User: The target is the bacterial large ribosomal subunit protein uL23: MDARDILIRPLITERTTELMAEGKYVFVVAKAANKIEISKAVSDIFKVKVESVNTVNVLGKVKRMGRSIGKRSDYKKAIVKLAAGETIEFFEA
The starting nanobody, numbered sequentially: DVQLVESGGGLVQPGGSLRLSCAASESLDDDDQLAWYRQGPGEQRELVAVIYFAGKAKYADSVKGRFTISRDNAKNMVYLLMSNLRPEDTAVYYCNRFWETPWGQGTQVTVSS

The two are predicted to dock like this:
């Protein structure tokens, strides 16, 4: 599985921004991805050392879809702790 | 899941302004990170602007001070206000979730001197 197939996108919210100060970065990841694959994908893409990975299955939020109510798909998120001194900058074109 | 459709492109003179729109298929909230990308003739796709929680935004250096990304969650819309347009801003503009590959048709912006 290619690294960009494993890491779908970063989650950048008020809460996850606070985690960045602790060296922790949160991603939406492929549901089939395990911690080892996620760690490798982050290291390969961002050229950083990963200390640990924790995953969480998250229920999709209820959303209005035009005139109807729907639910977004459930997803898997990964909380990736980097080795001391490592950082990731997501705004790089 | 979320579908995003771009509109509002057109032909504009240098120094002009244009507002692009991006309509979402479902409601958006501040935890949705949304971005505009563009691809000029013979060029690679580049990230233009991202909007995050609490209206926070980041911009490519080439558009800082000229472009403004904004969001109206009540209307399920994301906008890109482009001012002081230059010929090098000519591109197809795409709206998508931040860091994801755009899937839409995009909207063409042409700045002709």
């Amino acid at each position: 599985m290619d690294a960009r197939d494993i890491l779908i996108r970063p989650l950048i919210t008020e809460r996850t921004t606070e985690l960045m100060a602790e060296g922790k970065y949160v991603f939406v990841v492929a549901k089939a991805a395990n911690k080892i694959e996620i760690s490798k994908a982050v290291s390969d893409i961002f050229k950083v050392k990963v200390e640990s990975v924790n995953t969480v299955n998250v229920l999709g939020k209820v959303k209005r879809m035009g005139r109807s109510i729907g639910k977004r798909s459930d997803y898997k998120k990964a909380i990736v702790k980097l080795a001391a001194g490592e950082t990731i900058e997501f705004f790089e074109a | 899941d979320v579908q995003l459709v771009e509109s509002g492109g057109g032909l504009v003179q240098p120094g002009g302004s244009l507002r692009l729109s991006c309509a979402a298929s479902e409601s958006l909230d501040d935890d949705d990170q949304l971005a505009w990308y563009r691809q000029g003739p013979g060029e690679q796709r580049e990230l233009v602007a991202v909007i995050y929680f609490a209206g926070k935004a980041k911009y490519a250096d080439s558009v800082k001070g000229r472009f403004t990304i904004s969001r109206d969650n009540a209307k399920n819309m994301v906008y890109l206000l482009m001012s002081n347009l230059r010929p090098e801003d000519t591109a197809v503009y795409y709206c998508n979730r931040f860091w994801e590959t755009p899937w839409g048709q995009g909207t063409q912006v042409t700045v002709s001197s």

Advisor: All structures and binding effects here are computed, not measured.

User: The first mutant is E26->T + D29->E + E100->L. These binder residues form salt bridges with target R72, K61/K63 and R9, respectively. Should binding rise or fall?

Advisor: It is predicted to fall sharply, with no reliable pose. Removing two acids and lengthening a third may weaken the match to these basic residues.

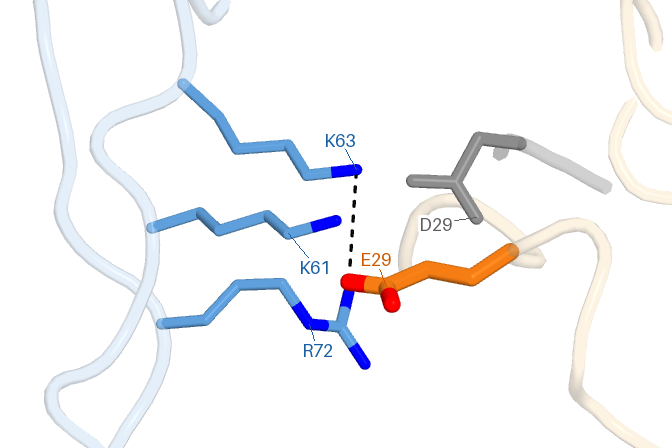
D29->E beside target K61, K63 and R72, with old side chains gray, new ones orange and the target blue. These views use one predicted model apiece and draw its polar contacts as dashes; the text counts only contacts that most of the models share.

User: Binder F53 lies against target I12, T13, E14 and T17, and K58 against F91. Which way does affinity move with F53->Y + K58->F?

Advisor: Far downward, in the model. No convincing complex emerges, and the contacts don't explain why.

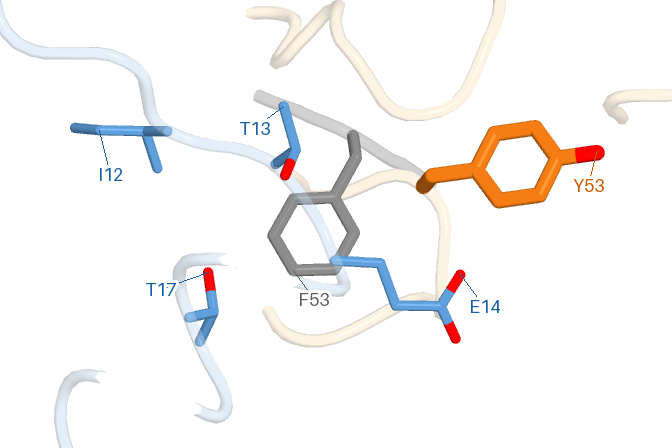
F53->Y with target I12, T13, E14 and T17.

User: Is binding gained or reduced with Q33->M + F53->L + F98->E? Q33 hydrogen-bonds to target I12's backbone, F53 covers I12 and its neighbors, and F98 contacts P10, I12 and F90.

Advisor: Reduced, by prediction. The binder shifts: M33 and E98 meet target L11 and T13, while L53 has no stable partner. Losing two rings around I12 probably costs hydrophobic packing.

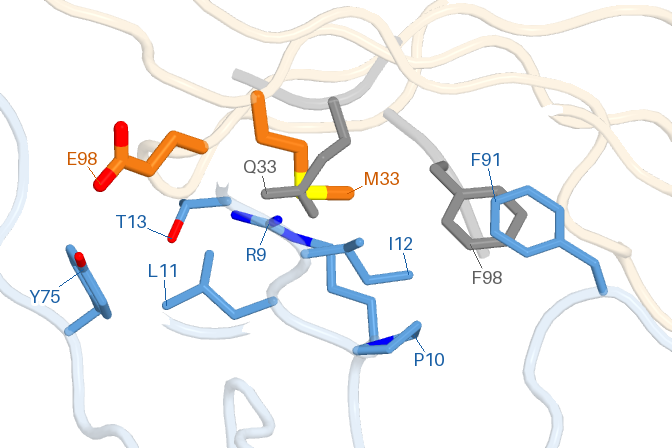
Q33->M and F98->E near target R9, P10, L11, I12 and T13.

User: Tell me whether D29->N + F53->Y + F98->M raises, lowers or preserves binding. D29 pairs with target K61 and K63, and both rings touch I12.

Advisor: It lowers predicted binding greatly, leaving the placement uncertain. Asparagine lacks the charge, and flexible methionine may fill a ring's space poorly.

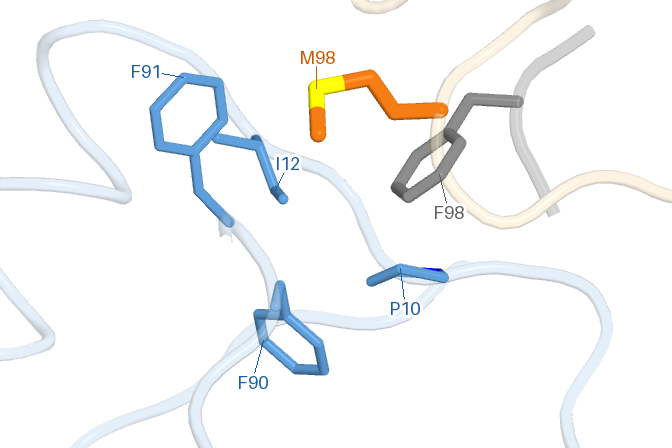
F98->M with target P10, I12, F90 and F91.

User: Would I regret ordering E26->Q + S27->K + Y52->N? E26 pairs with target R72, S27 hydrogen-bonds to R64 and R72, and Y52 rests on I12.

Advisor: Probably; computed binding is much worse, with no dependable pose. Extra positive charge near a basic patch could contribute, as could the lost ring.

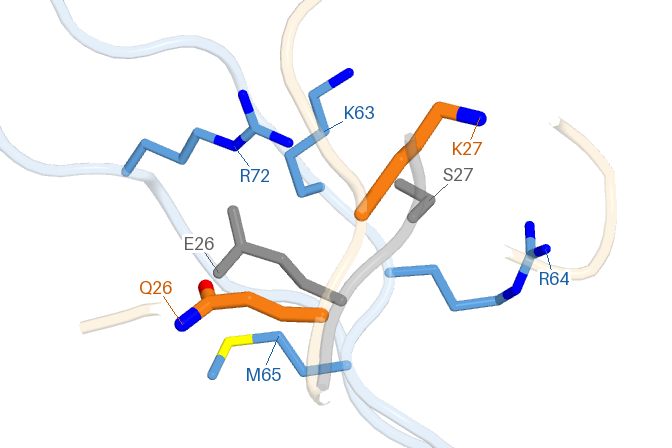
E26->Q and S27->K, overlaid on the earlier pose, near target K63, R64, M65 and R72.

User: Does S27->T + Y52->N + K58->R leave binding intact? The originals contact target R64/R72, I12 and F91, respectively.

Advisor: No, modelled binding is badly impaired and the pose unresolved. Y52->N recurs and is the least conservative substitution, making it a suspect, though nothing isolates it.

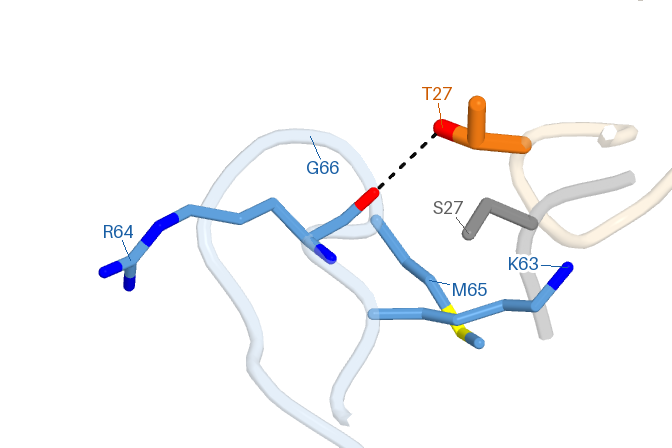
S27->T beside target K63, R64, M65 and G66.

User: Y52 touches target I12, Y59 grazes F91, and R97 sits against the like-charged R9, near R72. Would Y52->A + Y59->I + R97->D be expected to raise or lower binding?

Advisor: Lower it greatly, most likely; no credible pose remains. An acid at 97 looks complementary, but any benefit may be outweighed by lost packing at 52 and 97.

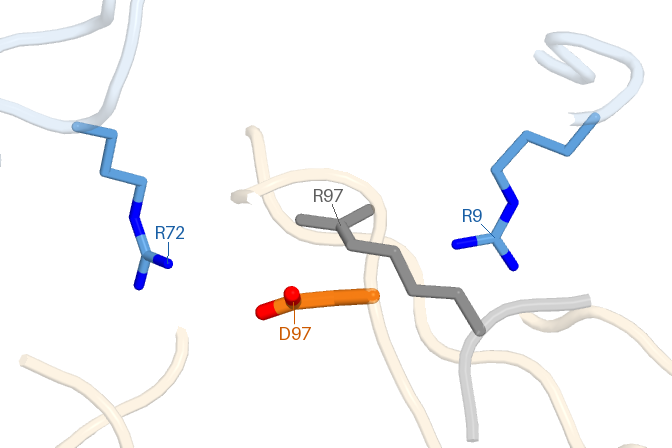
R97->D with target R9 and R72.

User: Where does affinity go with D29->S + D32->N + F53->V? The aspartates pair with target K61/K63 and R72, and F53 covers the I12 patch.

Advisor: Steeply downward, as computed, without a clear docking position. Two charges and a ring disappear together, plausibly weakening two separate patches.

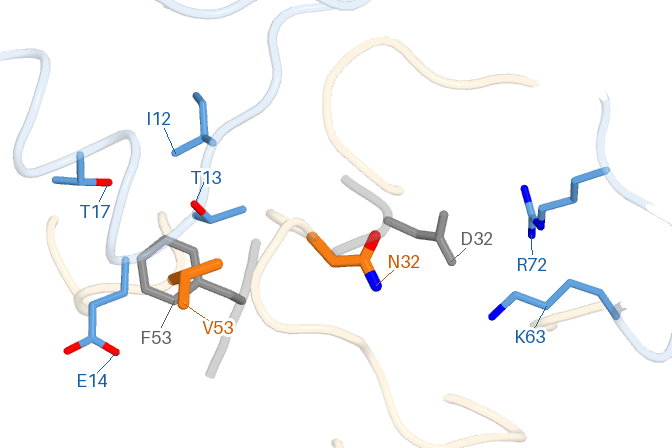
F53->V and D32->N near target I12, T17, K63 and R72.

User: Is binding gained or reduced with S27->P + D32->Q + F98->L? S27 bonds to target R64 and R72, D32 pairs with R72, and F98 contacts P10, I12 and F90.

Advisor: Greatly reduced in the prediction, with no trustworthy pose. Proline cannot donate a backbone hydrogen bond, glutamine is uncharged and leucine is smaller, so each could contribute.

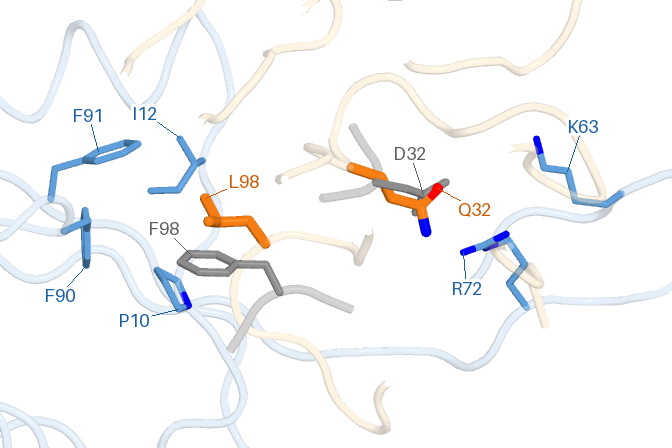
F98->L and D32->Q near target P10, I12, R72 and F90.

User: Say what D29->T + Y59->R + W99->Y does to binding. D29 pairs with target K61/K63, Y59 skims F91, and W99 spans R4, L7 through P10, I45 and F46.

Advisor: It lowers modelled binding a lot. In a shifted pose, R59 gains a salt bridge to target E92, but T29 disengages and Y99 reaches only I8 and R9. Tyrosine seems too small to replace tryptophan's broad surface.

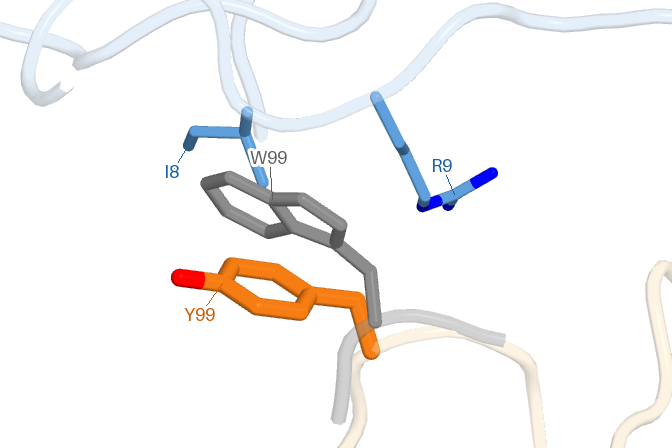
W99->Y with target I8 and R9, the old binder overlaid on the new pose.

User: Would I regret S27->R + R97->Q + F98->L? S27 bonds to target R64 and R72, R97 leans on R9, and F98 sits among P10, I12 and F90.

Advisor: Probably; expected binding is far worse, and no pose is well supported. Easing repulsion at 97 may not offset adding it at 27 and shrinking 98.

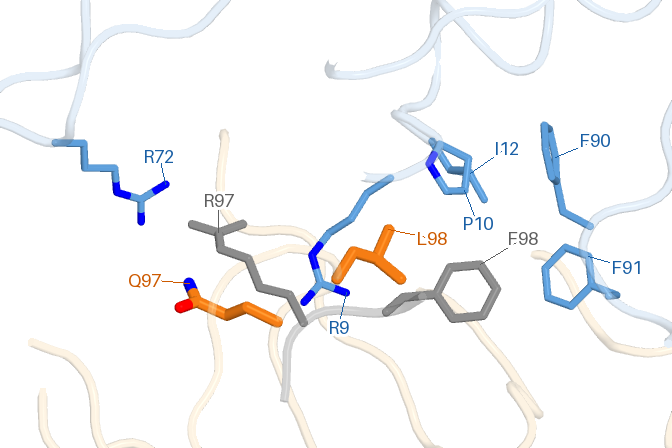
F98->L and R97->Q near target R9, P10, I12 and R72.

User: Does binding survive D32->I + K58->R + Y59->W? D32 pairs with target R72, K58 touches F91, and Y59 only brushes it.

Advisor: It is predicted to weaken. R58 keeps target F91 and adds a salt bridge to E89, W59 remains peripheral, and I32 loses contact. The missing bridge to R72 may matter more than the new one.

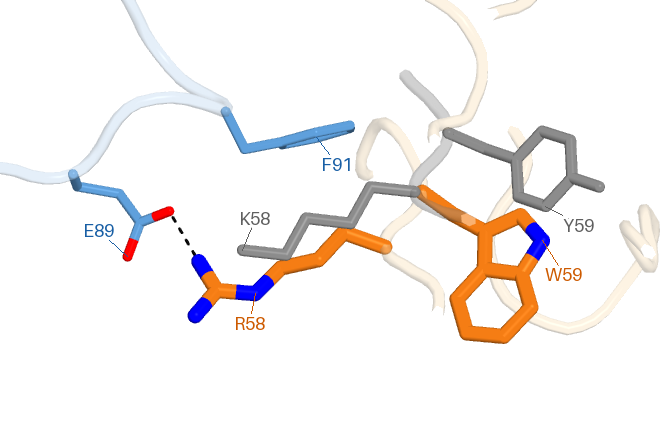
K58->R and Y59->W with target E89 and F91.

User: Should F53->Y + A54->S + T101->G raise or lower binding? F53 covers target I12, T13, E14 and T17; the others have no lasting contact.

Advisor: Lower it, most likely. S54 hydrogen-bonds to target E14, but Y53 only grazes that residue, G101 stays away, and binder Q33 and Y52 leave I12. The polar gain may come at the expense of packing.

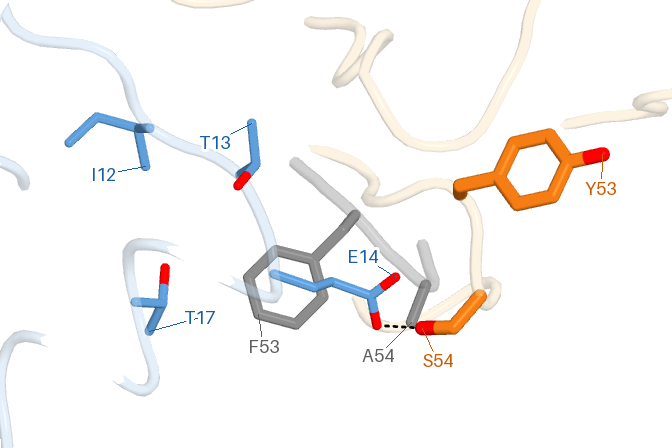
F53->Y and A54->S with target I12, T13, E14 and T17.

User: Which way does affinity move with S27->D + L28->F + F53->V? S27 bonds to target R64 and R72, L28 skims K63 and R72, and F53 covers the I12 patch.

Advisor: Far downward, by prediction, with no settled pose. An added acid is evidently not enough; bulk at 28 or the lost ring at 53 could be responsible.

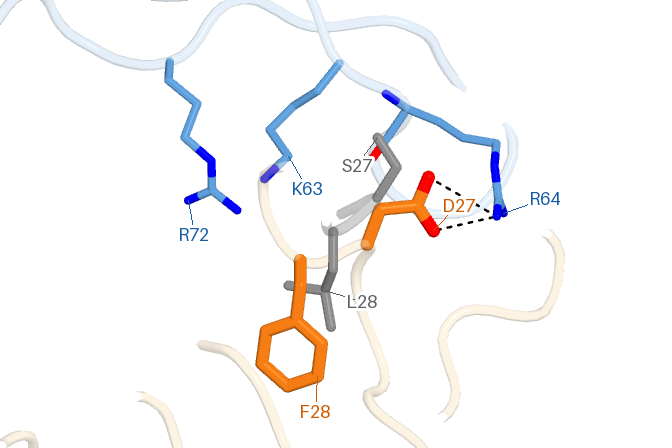
S27->D and L28->F near target K63, R64 and R72.

User: Is binding gained or reduced with S27->W + F53->Y + K58->F? The originals contact target R64/R72, the I12 patch and F91, respectively.

Advisor: Gained, in the model, and this becomes the baseline. W27 lies across target K61, K63, M65, G70 and R72, retaining the backbone bond to R72. Y53 and F58 keep their predecessors' partners, though binder D29 loses its bridge to K63.

F53->Y + K58->F alone fared much worse, so W27 makes the difference in this combination. Its broad ring probably suits methionine and the long hydrocarbon stems of lysine and arginine.

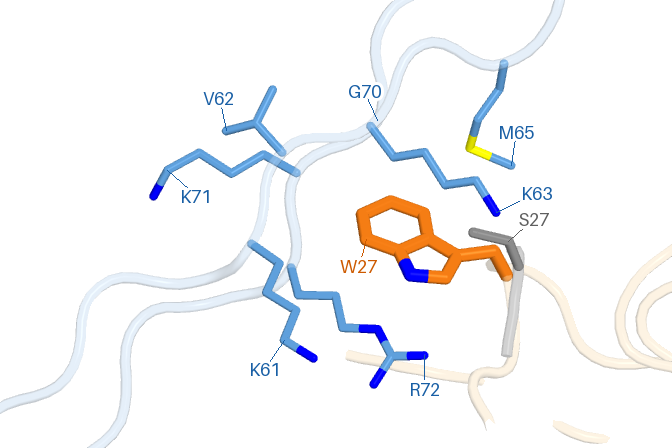
S27->W against target K61, K63, M65, G70 and R72.

User: On that baseline, does D31->E + A54->G raise, lower or preserve binding? D31 touches target T13, and A54 has no regular partner.

Advisor: It raises predicted binding, and both substitutions carry forward. E31 touches target L11, hydrogen-bonds to Y75 and makes a backbone hydrogen bond to R9, while binder E100 loses its bridge to R9. G54 stays out of contact. Longer reach or a freer loop could explain the gain.

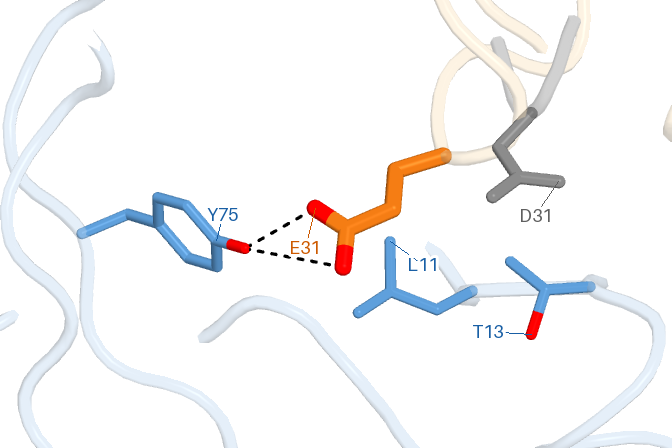
D31->E with target L11, T13 and Y75.

User: Would I regret E26->W + D30->N + Y53->K? E26 rests on target R72, D30 brushes I12 and T13, and Y53 covers I12, T13, E14 and T17.

Advisor: Probably; computed binding falls far below the baseline, with no reliable pose. Lysine may be a poor cover for the I12 patch, though the new bulk at 26 and two lost acids could also count.

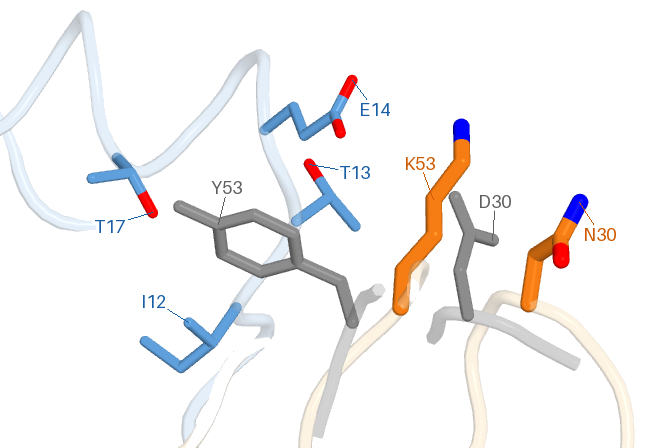
Y53->K and D30->N near target I12, T13, E14 and T17.

User: Does E26->M + Q33->T + G55->D leave binding intact? E26 rests on target R72, Q33 touches I12 and bonds to its backbone, and G55 has no stable contact.

Advisor: Yes, and predicted binding improves, so all three are kept. M26 still meets target R72, T33 only grazes I12, and D55 has no partner. Binder E31 trades its bonds to R9 and Y75 for T13 contact and a K61 salt bridge, while E100 regains its bridge to R9. Those pairings may help, but no single substitution can be credited.

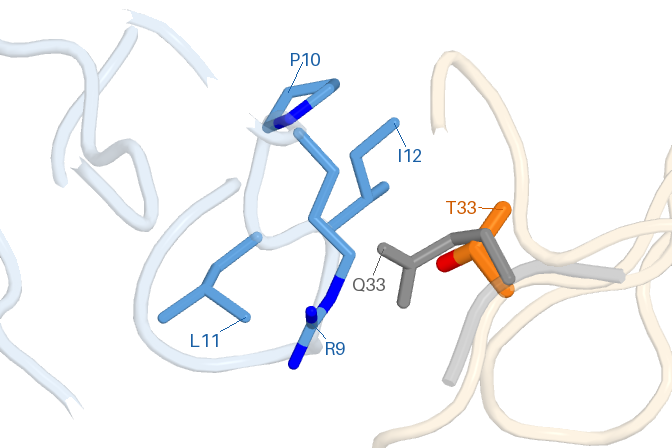
Q33->T near target R9, P10, L11 and I12.

User: Which design is best overall, and what does this target want?

Advisor: That last mutant, with a confidently modelled interface and predicted binding far above the start: DVQLVESGGGLVQPGGSLRLSCAASMWLDDEDTLAWYRQGPGEQRELVAVIYYGDKAFYADSVKGRFTISRDNAKNMVYLLMSNLRPEDTAVYYCNRFWETPWGQGTQVTVSS

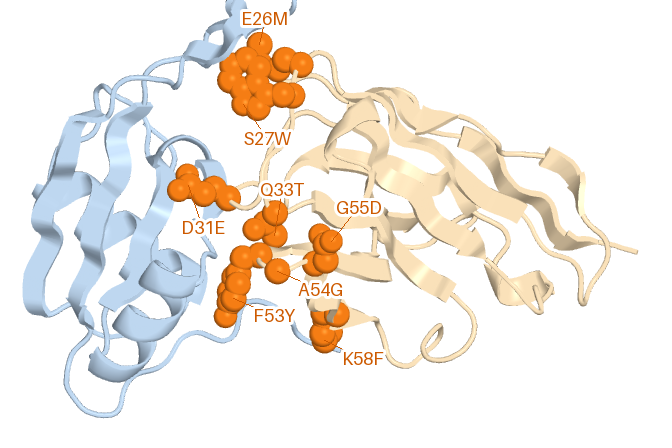
The final complex, with the target pale blue, the binder pale orange and substituted side chains as orange spheres.

The predictions favor broad aromatic contacts flanked by acids. Binder W27 covers the target's K61, K63, M65 and R72, and has the clearest support of any substitution. Y52, Y53 and F98 gather around target I12, F58 meets F91, and W99 spans L7, R9, P10, I45 and F46. Binder D29 and E31 pair with target K61, D32 with R72, and E100 with R9, whereas position 26 tolerates methionine.

They disfavor shrinking the rings at 52, 53, 98 or 99, removing the acids at 29 or 32, and putting lysine or arginine at 27. New salt bridges from 58 or 59 do not rescue the mutants carrying them. Because substitutions come in groups, these cautions are inferences from combinations.